Side-chain changes in a minibinder designed against Marinococcus PhaP

A binder for this site on the Marinococcus polyhydroxyalkanoic acid inclusion protein (PhaP_Bmeg) faced a mixed surface. Aromatic and aliphatic side chains on the helices lay among polar groups and beside a loop, so covering them meant displacing water without stranding groups that needed hydrogen bonds.

Target sequence: MSEHLRRAEATFLEQYSDWLQMVQESMVQVTGFYREGFEENGDRLLDSTTRESSLFSSQTVTMSYLFGQEEEWKQDLEAFEQATEEVRSLIEAETMSSAEKMRYVASMYMPVLERWKLRVTALARK

Starting minibinder, 65 residues: PLEEYAREIRRLIEEVKSRPYNEKTEKIGAVLEMLLFEYERGGVSDEELEENMREGIEELKRLLA

Folding the sequences together gives this model.
């Protein structure tokens, strides 16, 4: 069991790191759509990219075990999850222009995402 | 038996969550949860996944007993 646990952790961390990289790449495309005024395409990509985050929720035993036992890691994960919920609100934001959505993703969401991705990736490489 | 193992894993994960943190049960619970994710995505051979699920279920039940 312990070798299976170690291997499963490494595999999960690699998968999570890869998913975070895909999210980052998708957010670049989302900002591109918003920048060019293609709001519906931006909303759709934002929604499809961020929808699956429930598998990586802090409420899972896996995420709690990996990240929930050290306060700094727990706080960083919670900050990322809150930022993800906030950015998803753009999908229904009828009062925001495409340019305003672009600025929000680039200035408010992507820095939090990039920081978290770097921390997870560094852990996965150990 | 994979569907039966998946149901049992879901039950055991809820039991682990209901208890105070214990490193041994949380580790095995996390492994079982990872195996459940793999089952739901279809990315591991049925024979390997089945054996890992069975072994993890048995060990977690012993620890929770």
């Amino acid at each position: 069991m312990s070798e299976h646990l170690r291997r499963a952790e490494a595999t999960f961390l690699e998968q999570y790191s890869d998913w975070l990289q895909m999210v980052q790449e998708s957010m670049v495309q989302v900002t591109g759509f918003y920048r060019e005024g293609f709001e519906e395409n931006g909303d759709r990509l934002l929604d499809s990219t961020t929808r699956e985050s429930s598998l990586f929720s802090s409420q899972t035993v896996t995420m709690s075990y990996l990240f929930g036992q050290e306060e700094e890691w727990k706080q960083d994960l919670e900050a990322f999850e809150q930022a993800t919920e906030e950015v998803r609100s753009l999908i229904e934001a009828e009062t925001m222009s495409s340019a305003e959505k672009m600025r929000y993703v680039a200035s408010m969401y992507m820095p939090v995402l990039e920081r978290w991705k770097l921390r997870v990736t560094a852990l996965a490489r150990k | 038996p994979l569907e039966e193992y998946a149901r049992e894993i879901r039950r055991l994960i809820e039991e682990v969550k209901s208890r105070p943190y214990n490193e041994k049960t949380e580790k095995i619970g996390a492994v079982l949860e990872m195996l459940l994710f793999e089952y739901e995505r279809g990315g591991v051979s049925d024979e390997e996944l089945e054996e890992n699920m069975r072994e993890g279920i048995e060990e977690l039940k012993r620890l929770l007993a």

Every structure and binding outcome described here was computed, and none came from measurement. The binder met the target mainly through its second helix. Each variant was made from the working design, meaning the best design up to that point, and mutations were carried forward only where stated.

The first variant had alanine in place of Glu59, a third-helix residue that rested against target Met1. It behaved in the predictions as a compromised binder. No reliable bound arrangement emerged, so loss of the methionine contact was only a possible cause.

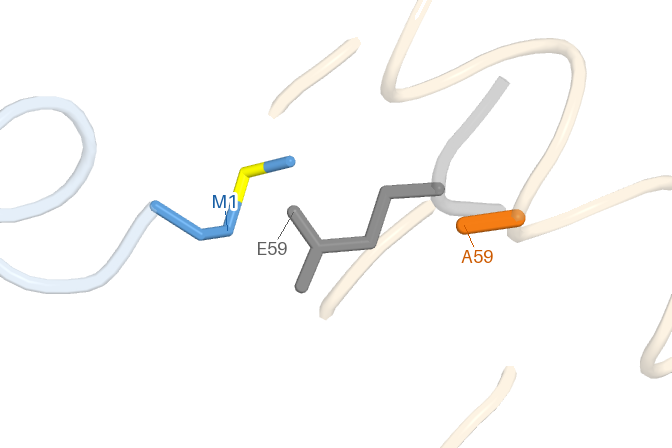
Alanine (orange) in place of binder Glu59 (gray), with target Met1 in blue. Here and below, any dashes link polar atoms that lie close in one sampled model; the description keeps to bonds found in a majority of the models.

Isoleucine in place of Gly29 added a side chain where the second helix grazed target Val61. Our model estimated that this diminished binding. The binder could not be placed with confidence, though a branched side chain may have crowded the position.

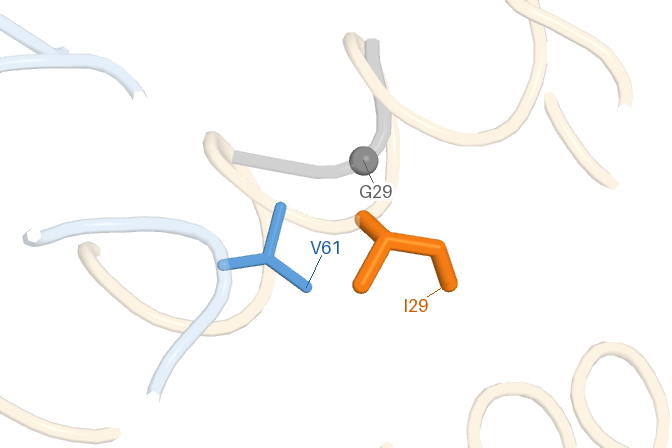
Isoleucine in place of binder Gly29, with target Val61.

Leucine in place of Tyr21 altered a loop residue that lay against target Gln69. The change decreased the binder's predicted affinity. The resulting geometry was uncertain, but leucine may have been a poorer partner for the glutamine amide than a ring bearing a hydroxyl.

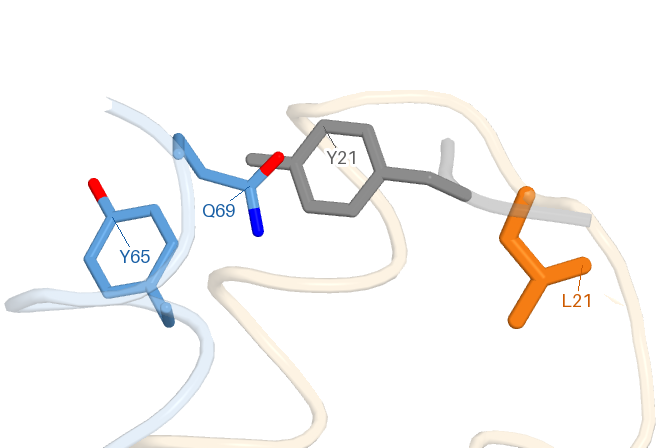
Leucine in place of binder Tyr21, overlaid on the earlier pose, with target Tyr65 and Gln69.

Glu55, on the binder's third helix, had only marginal contact with target Met1 and His4. With leucine introduced in its place, the computed affinity fell. No dependable complex was obtained, and the faint original contacts did not explain the loss.

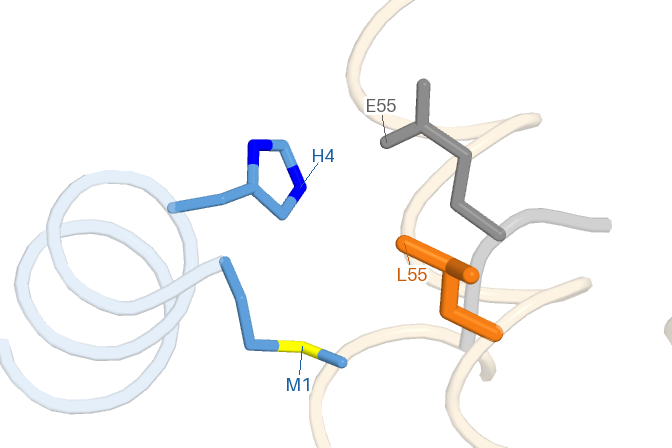
Leucine in place of binder Glu55, with target Met1 and His4.

Arginine was tried in place of Glu33, which lay against target Thr60 and Val61 and hydrogen-bonded to the backbone of Val61 and Thr62 and to the Thr62 side chain. This variant behaved as a severely compromised binder in the model, and its placement was unresolved. A carboxylate can accept hydrogen bonds from backbone NH groups, a role that the positively charged donor arginine probably could not fill.

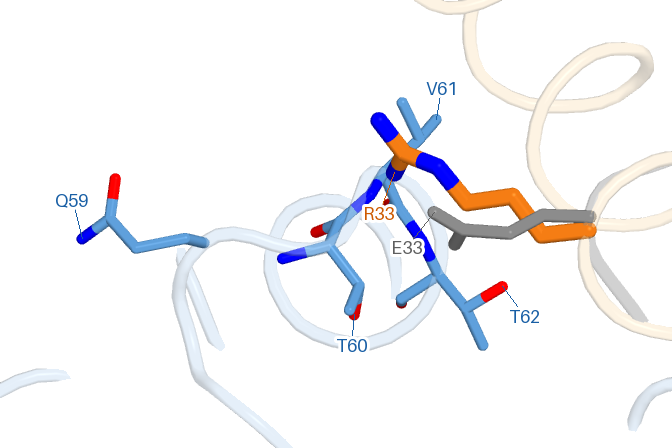
Arginine in place of binder Glu33, overlaid on the earlier pose, with target Gln59, Thr60, Val61 and Thr62.

Arginine in place of Glu55 reversed the charge of the residue that skimmed target Met1 and His4. Our model estimated weaker binding and offered no trustworthy pose. Since leucine had also fared poorly, the glutamate may have contributed through its charge or by stabilizing the binder itself.

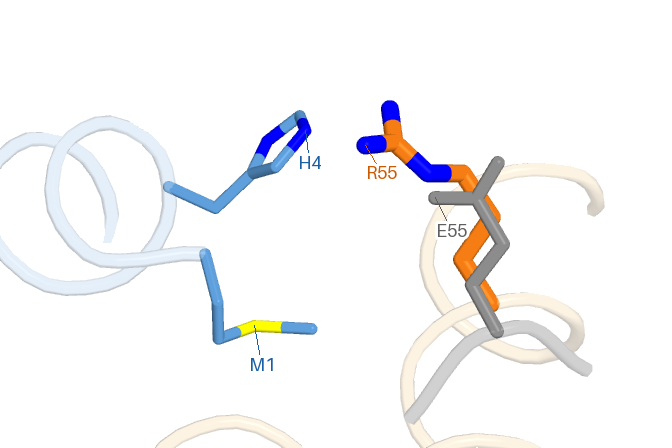
Arginine in place of binder Glu55, with target Met1 and His4.

Valine in place of Met34 was combined with valine in place of Glu55. The methionine had nestled among target Ala8, Glu9, Phe12 and Thr62, while the glutamate only brushed target Met1 and His4. The pair decreased predicted affinity and left the binding geometry in doubt. Other mutations at position 55 had been unfavorable alone, so the loss could not be assigned to binder Val34.

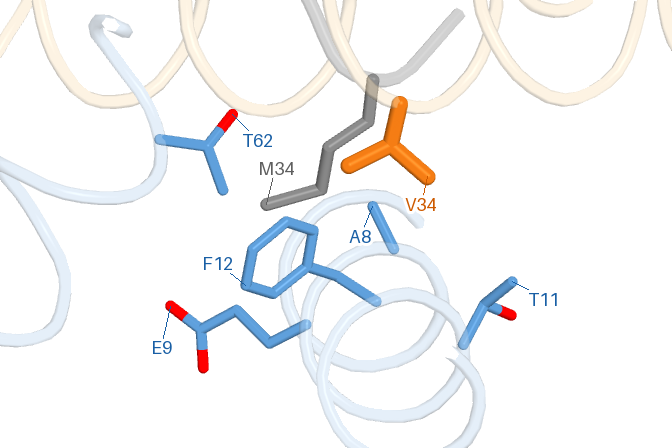
Valine in place of binder Met34, with target Ala8, Glu9, Thr11, Phe12 and Thr62.

Isoleucine in place of Met34 changed only the residue lying among target Ala8, Glu9, Phe12 and Thr62. With it introduced, the modelled affinity held roughly steady. Isoleucine kept all these contacts except Glu9, suggesting that a similarly sized hydrophobic residue could do much the same job. The working design retained methionine.

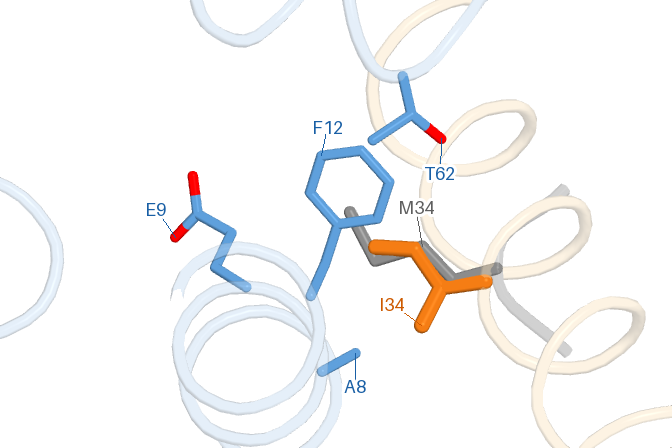
Isoleucine in place of binder Met34, with target Ala8, Glu9, Phe12 and Thr62.

The next variant carried serine in place of Thr25, which had no consistent target contact, and phenylalanine in place of Glu38, which scarcely reached target Thr11. It behaved in the predictions as an improved binder, and both mutations entered the working design. The new ring packed against target Ala8, Thr11 and Phe12, while the serine found no steady partner. Binder Tyr21 gained a hydrogen bond to target Gln69, binder Phe37 reached target Phe56, and binder Arg41 exchanged its hydrogen bond to target Gln15 for a salt bridge with target Glu52. Burial of the new ring was the likeliest explanation, although neither mutation was tested alone.

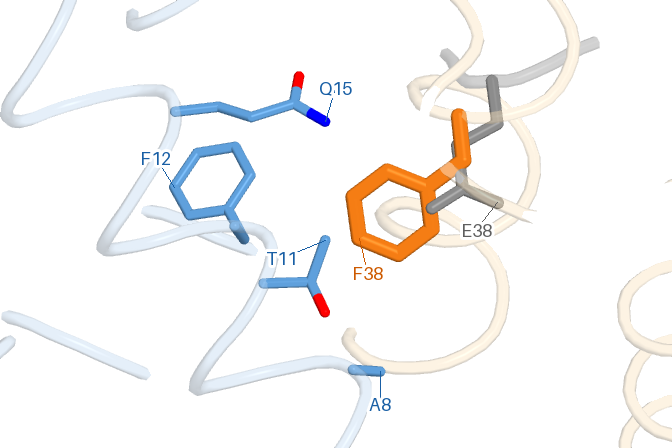
Phenylalanine in place of binder Glu38, with target Ala8, Thr11, Phe12 and Gln15.

Histidine in place of Lys27 accompanied aspartate in place of Met34. On the target, the lysine had touched Leu5 and Tyr65, and the methionine Ala8, Glu9, Phe12, Thr62 and Leu66. Our model estimated that the pair diminished binding. In a shifted pose, histidine kept only target Tyr65, while aspartate met target Phe12 and Phe56 and hydrogen-bonded to Thr62. Binder Val31 and Leu35 gained contacts, but binder Lys17 and Tyr21 lost theirs with target Val61 and Gln69, respectively. A charge beside aromatic rings was plausibly costly, though the histidine may also have contributed.

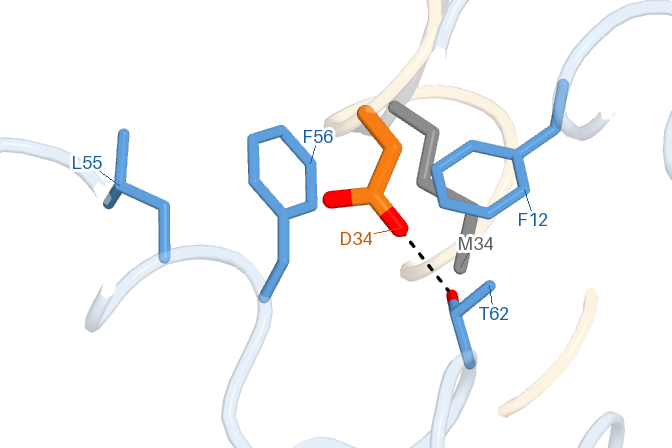
Aspartate in place of binder Met34, with the old binder overlaid on the new pose beside target Phe12, Leu55, Phe56 and Thr62.

Aspartate was put in place of Ala30, which sat against target Val61 and Tyr65 and made a backbone hydrogen bond to target Thr62. The change sharply decreased predicted affinity, and no credible bound structure resulted. A space suited to a methyl group probably could not accommodate a larger, charged side chain.

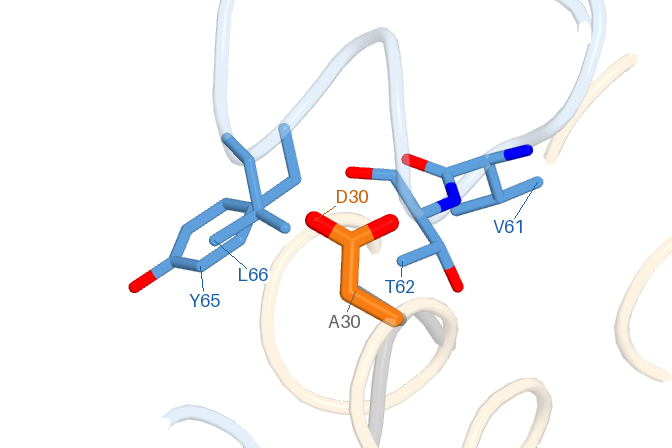
Aspartate in place of binder Ala30, overlaid on the earlier pose, with target Val61, Thr62, Tyr65 and Leu66.

Tyrosine in place of Val31 enlarged a residue that touched only target Leu5. With this mutation, the computed affinity rose greatly, and the variant became the working design. Tyrosine spanned target Met1, His4, Leu5 and Ala8. Binder Met34 traded target Leu66 for Tyr65, and binder Tyr21 lost its hold on target Gln69. The broad ring apparently covered a stretch of helix beyond valine's reach, outweighing those losses.

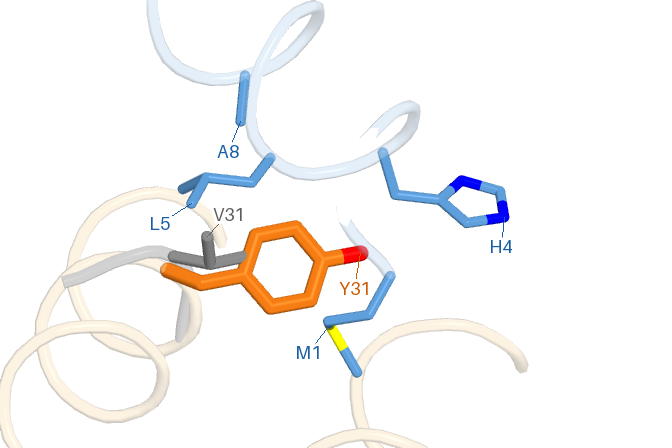
Tyrosine in place of binder Val31, with target Met1, His4, Leu5 and Ala8.

Isoleucine was tested in place of Phe37, whose ring contacted target Phe12, Gln15 and Phe56. The variant behaved as a markedly compromised binder in the model. Isoleucine retained only target Phe12, and binder Lys27 parted from target Leu5. Hydrophobicity alone seemed insufficient where a ring had bridged two target phenylalanines.

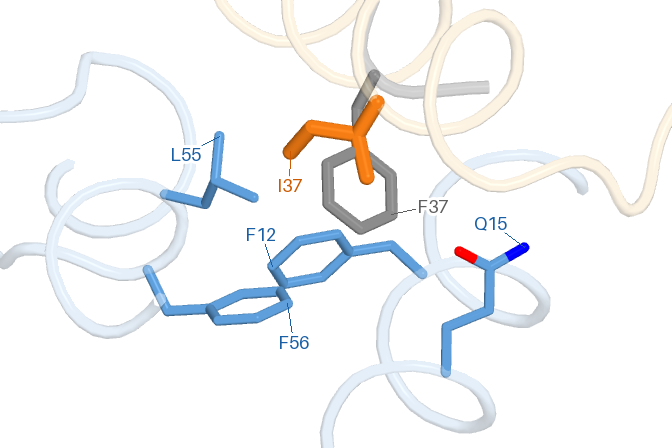
Isoleucine in place of binder Phe37, with target Phe12, Gln15, Leu55 and Phe56.

Another variant had serine in place of both Ala30 and Glu33. The alanine had packed against target Val61 and Tyr65, the glutamate had bonded to the backbone of target Val61 and Thr62, and both had hydrogen bonds to Thr62. Our model estimated that binding was greatly diminished. Binder Ser30 touched only target Tyr65, and binder Ser33 kept only a hydrogen bond to target Thr62. Serine was probably too short to replace glutamate at the target backbone, although the two effects were not separated.

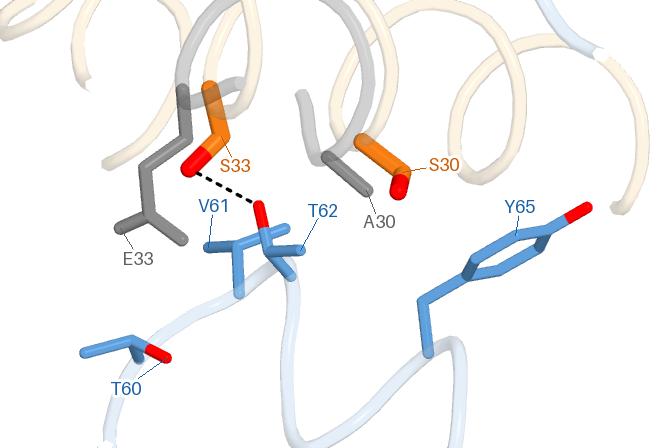
Serines in place of binder Glu33 and Ala30, with target Thr60, Val61, Thr62 and Tyr65.

Leucine in place of Ala30 and tryptophan in place of Glu33 enlarged the same two residues, which together engaged target Thr60, Val61, Thr62 and Tyr65. These changes strongly decreased the expected affinity. The complex could not be modelled reliably, but crowding and removal of the carboxylate were both plausible causes.

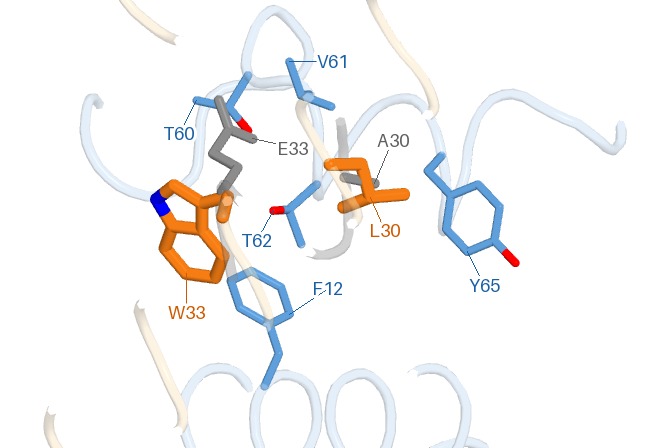
Tryptophan in place of binder Glu33 and leucine in place of Ala30, with target Phe12, Thr60, Val61, Thr62 and Tyr65.

Binder Met34 at this stage contacted target Ala8, Glu9, Phe12, Thr62 and Tyr65. With tyrosine in its place, the predicted affinity fell steeply. The ring kept all those partners but Tyr65. Binder Val16 and Tyr21 gained contacts with target Val61 and Gln69, respectively, while binder Gly42 lost a backbone hydrogen bond to target Gln15. These modest differences did not explain so large a fall, though a rigid ring may have fitted less well than methionine or isoleucine.

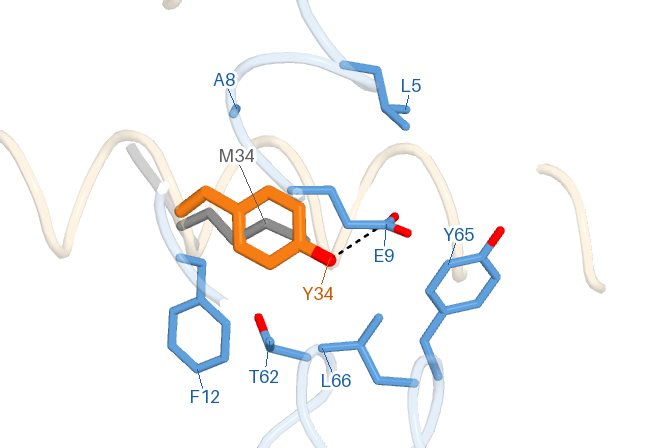
Tyrosine in place of binder Met34, with target residues including Ala8, Glu9, Phe12, Thr62 and Tyr65.

Leucine in place of Gly42 added a side chain to a residue whose backbone hydrogen-bonded to target Gln15. The variant behaved in the predictions as an improved binder and became the working design. Leucine packed against that glutamine instead, and binder Tyr21 regained its hydrogen bond to target Gln69. Binder Met34 lost target Tyr65, and binder Arg41 lost its salt bridge. Added packing and leucine's greater helix propensity may both have helped.

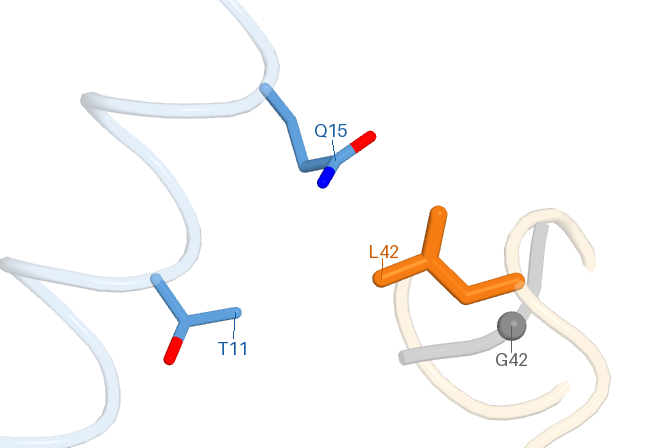
Leucine in place of binder Gly42, with target Thr11 and Gln15.

Asparagine in place of Phe37 was paired with alanine in place of Phe38. The first ring had touched target Phe12, Gln15 and Phe56, and the second target Ala8, Thr11 and Phe12. Our model estimated a large loss of binding. Asparagine reached only target Leu55, and alanine had no persistent contact. Binder Val16 and Ala30 gained contacts, but binder Leu42 left target Gln15 and binder Tyr21 lost its hydrogen bond. Stripping the aromatic cover from target Phe12 and its neighbors was the likely cause.

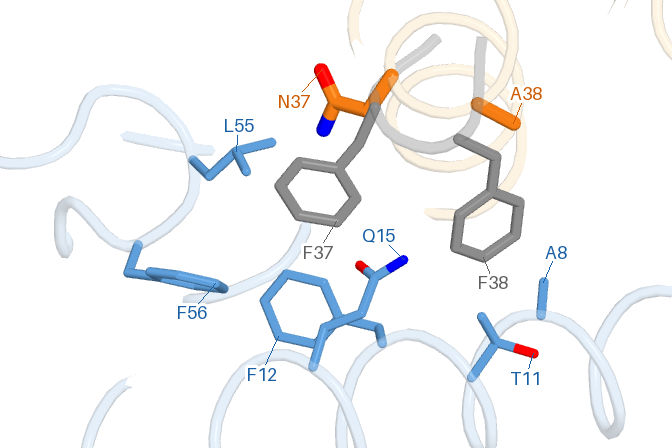
Asparagine in place of binder Phe37 and alanine in place of Phe38, with target Ala8, Thr11, Phe12, Gln15, Leu55 and Phe56.

Histidine was introduced in place of Leu42, which leaned on target Gln15. The change decreased the modelled affinity. Histidine kept that contact and added a hydrogen bond to the glutamine, while binder Arg41 lost contact with target Leu55. The new bond may not have repaid the cost of removing water from two polar groups.

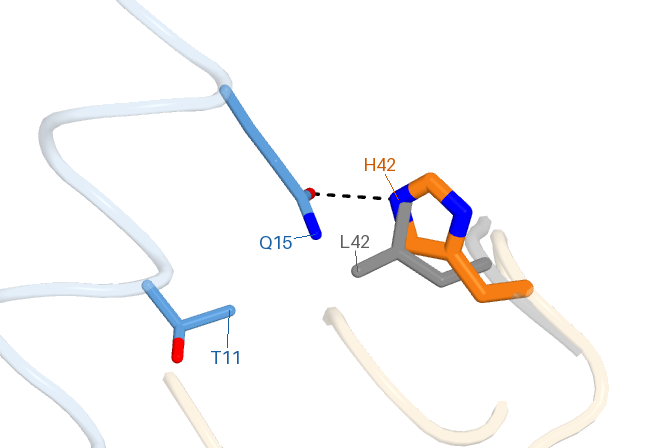
Histidine in place of binder Leu42, with target Thr11 and Gln15.

The best design overall carried serine in place of Thr25, tyrosine in place of Val31, phenylalanine in place of Glu38 and leucine in place of Gly42. It was predicted to bind far better than the starting design, and its interface was modelled with confidence.

Final sequence: PLEEYAREIRRLIEEVKSRPYNEKSEKIGAYLEMLLFFYERLGVSDEELEENMREGIEELKRLLA

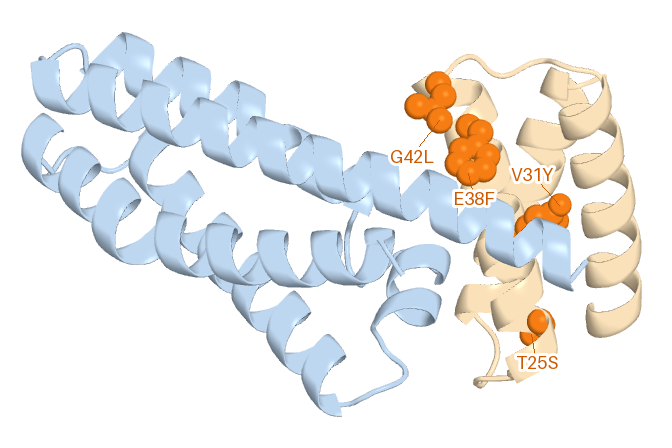
The final complex, with the target pale blue, the binder pale orange and side chains differing from the start as orange spheres.

The predictions favored a binder helix that combined a polar anchor with broad nonpolar packing. The anchor was glutamate at position 33, bonded to the backbone of target Val61 and Thr62, with a small alanine at 30 beside it. Aromatic residues suited position 31, over the target's N-terminal residues, and positions 37 and 38, around target Phe12, although the evidence for 38 came only from paired mutations. Methionine or isoleucine suited position 34, and leucine at 42 did better against target Gln15 than glycine or histidine.

The predictions disfavored replacing binder Glu33, putting aspartate at 30 or tyrosine at 34, and removing the ring at 37. They also favored keeping binder Tyr21, Gly29, Glu55 and Glu59, where every substitution tried lowered the computed affinity despite their limited contact with the target.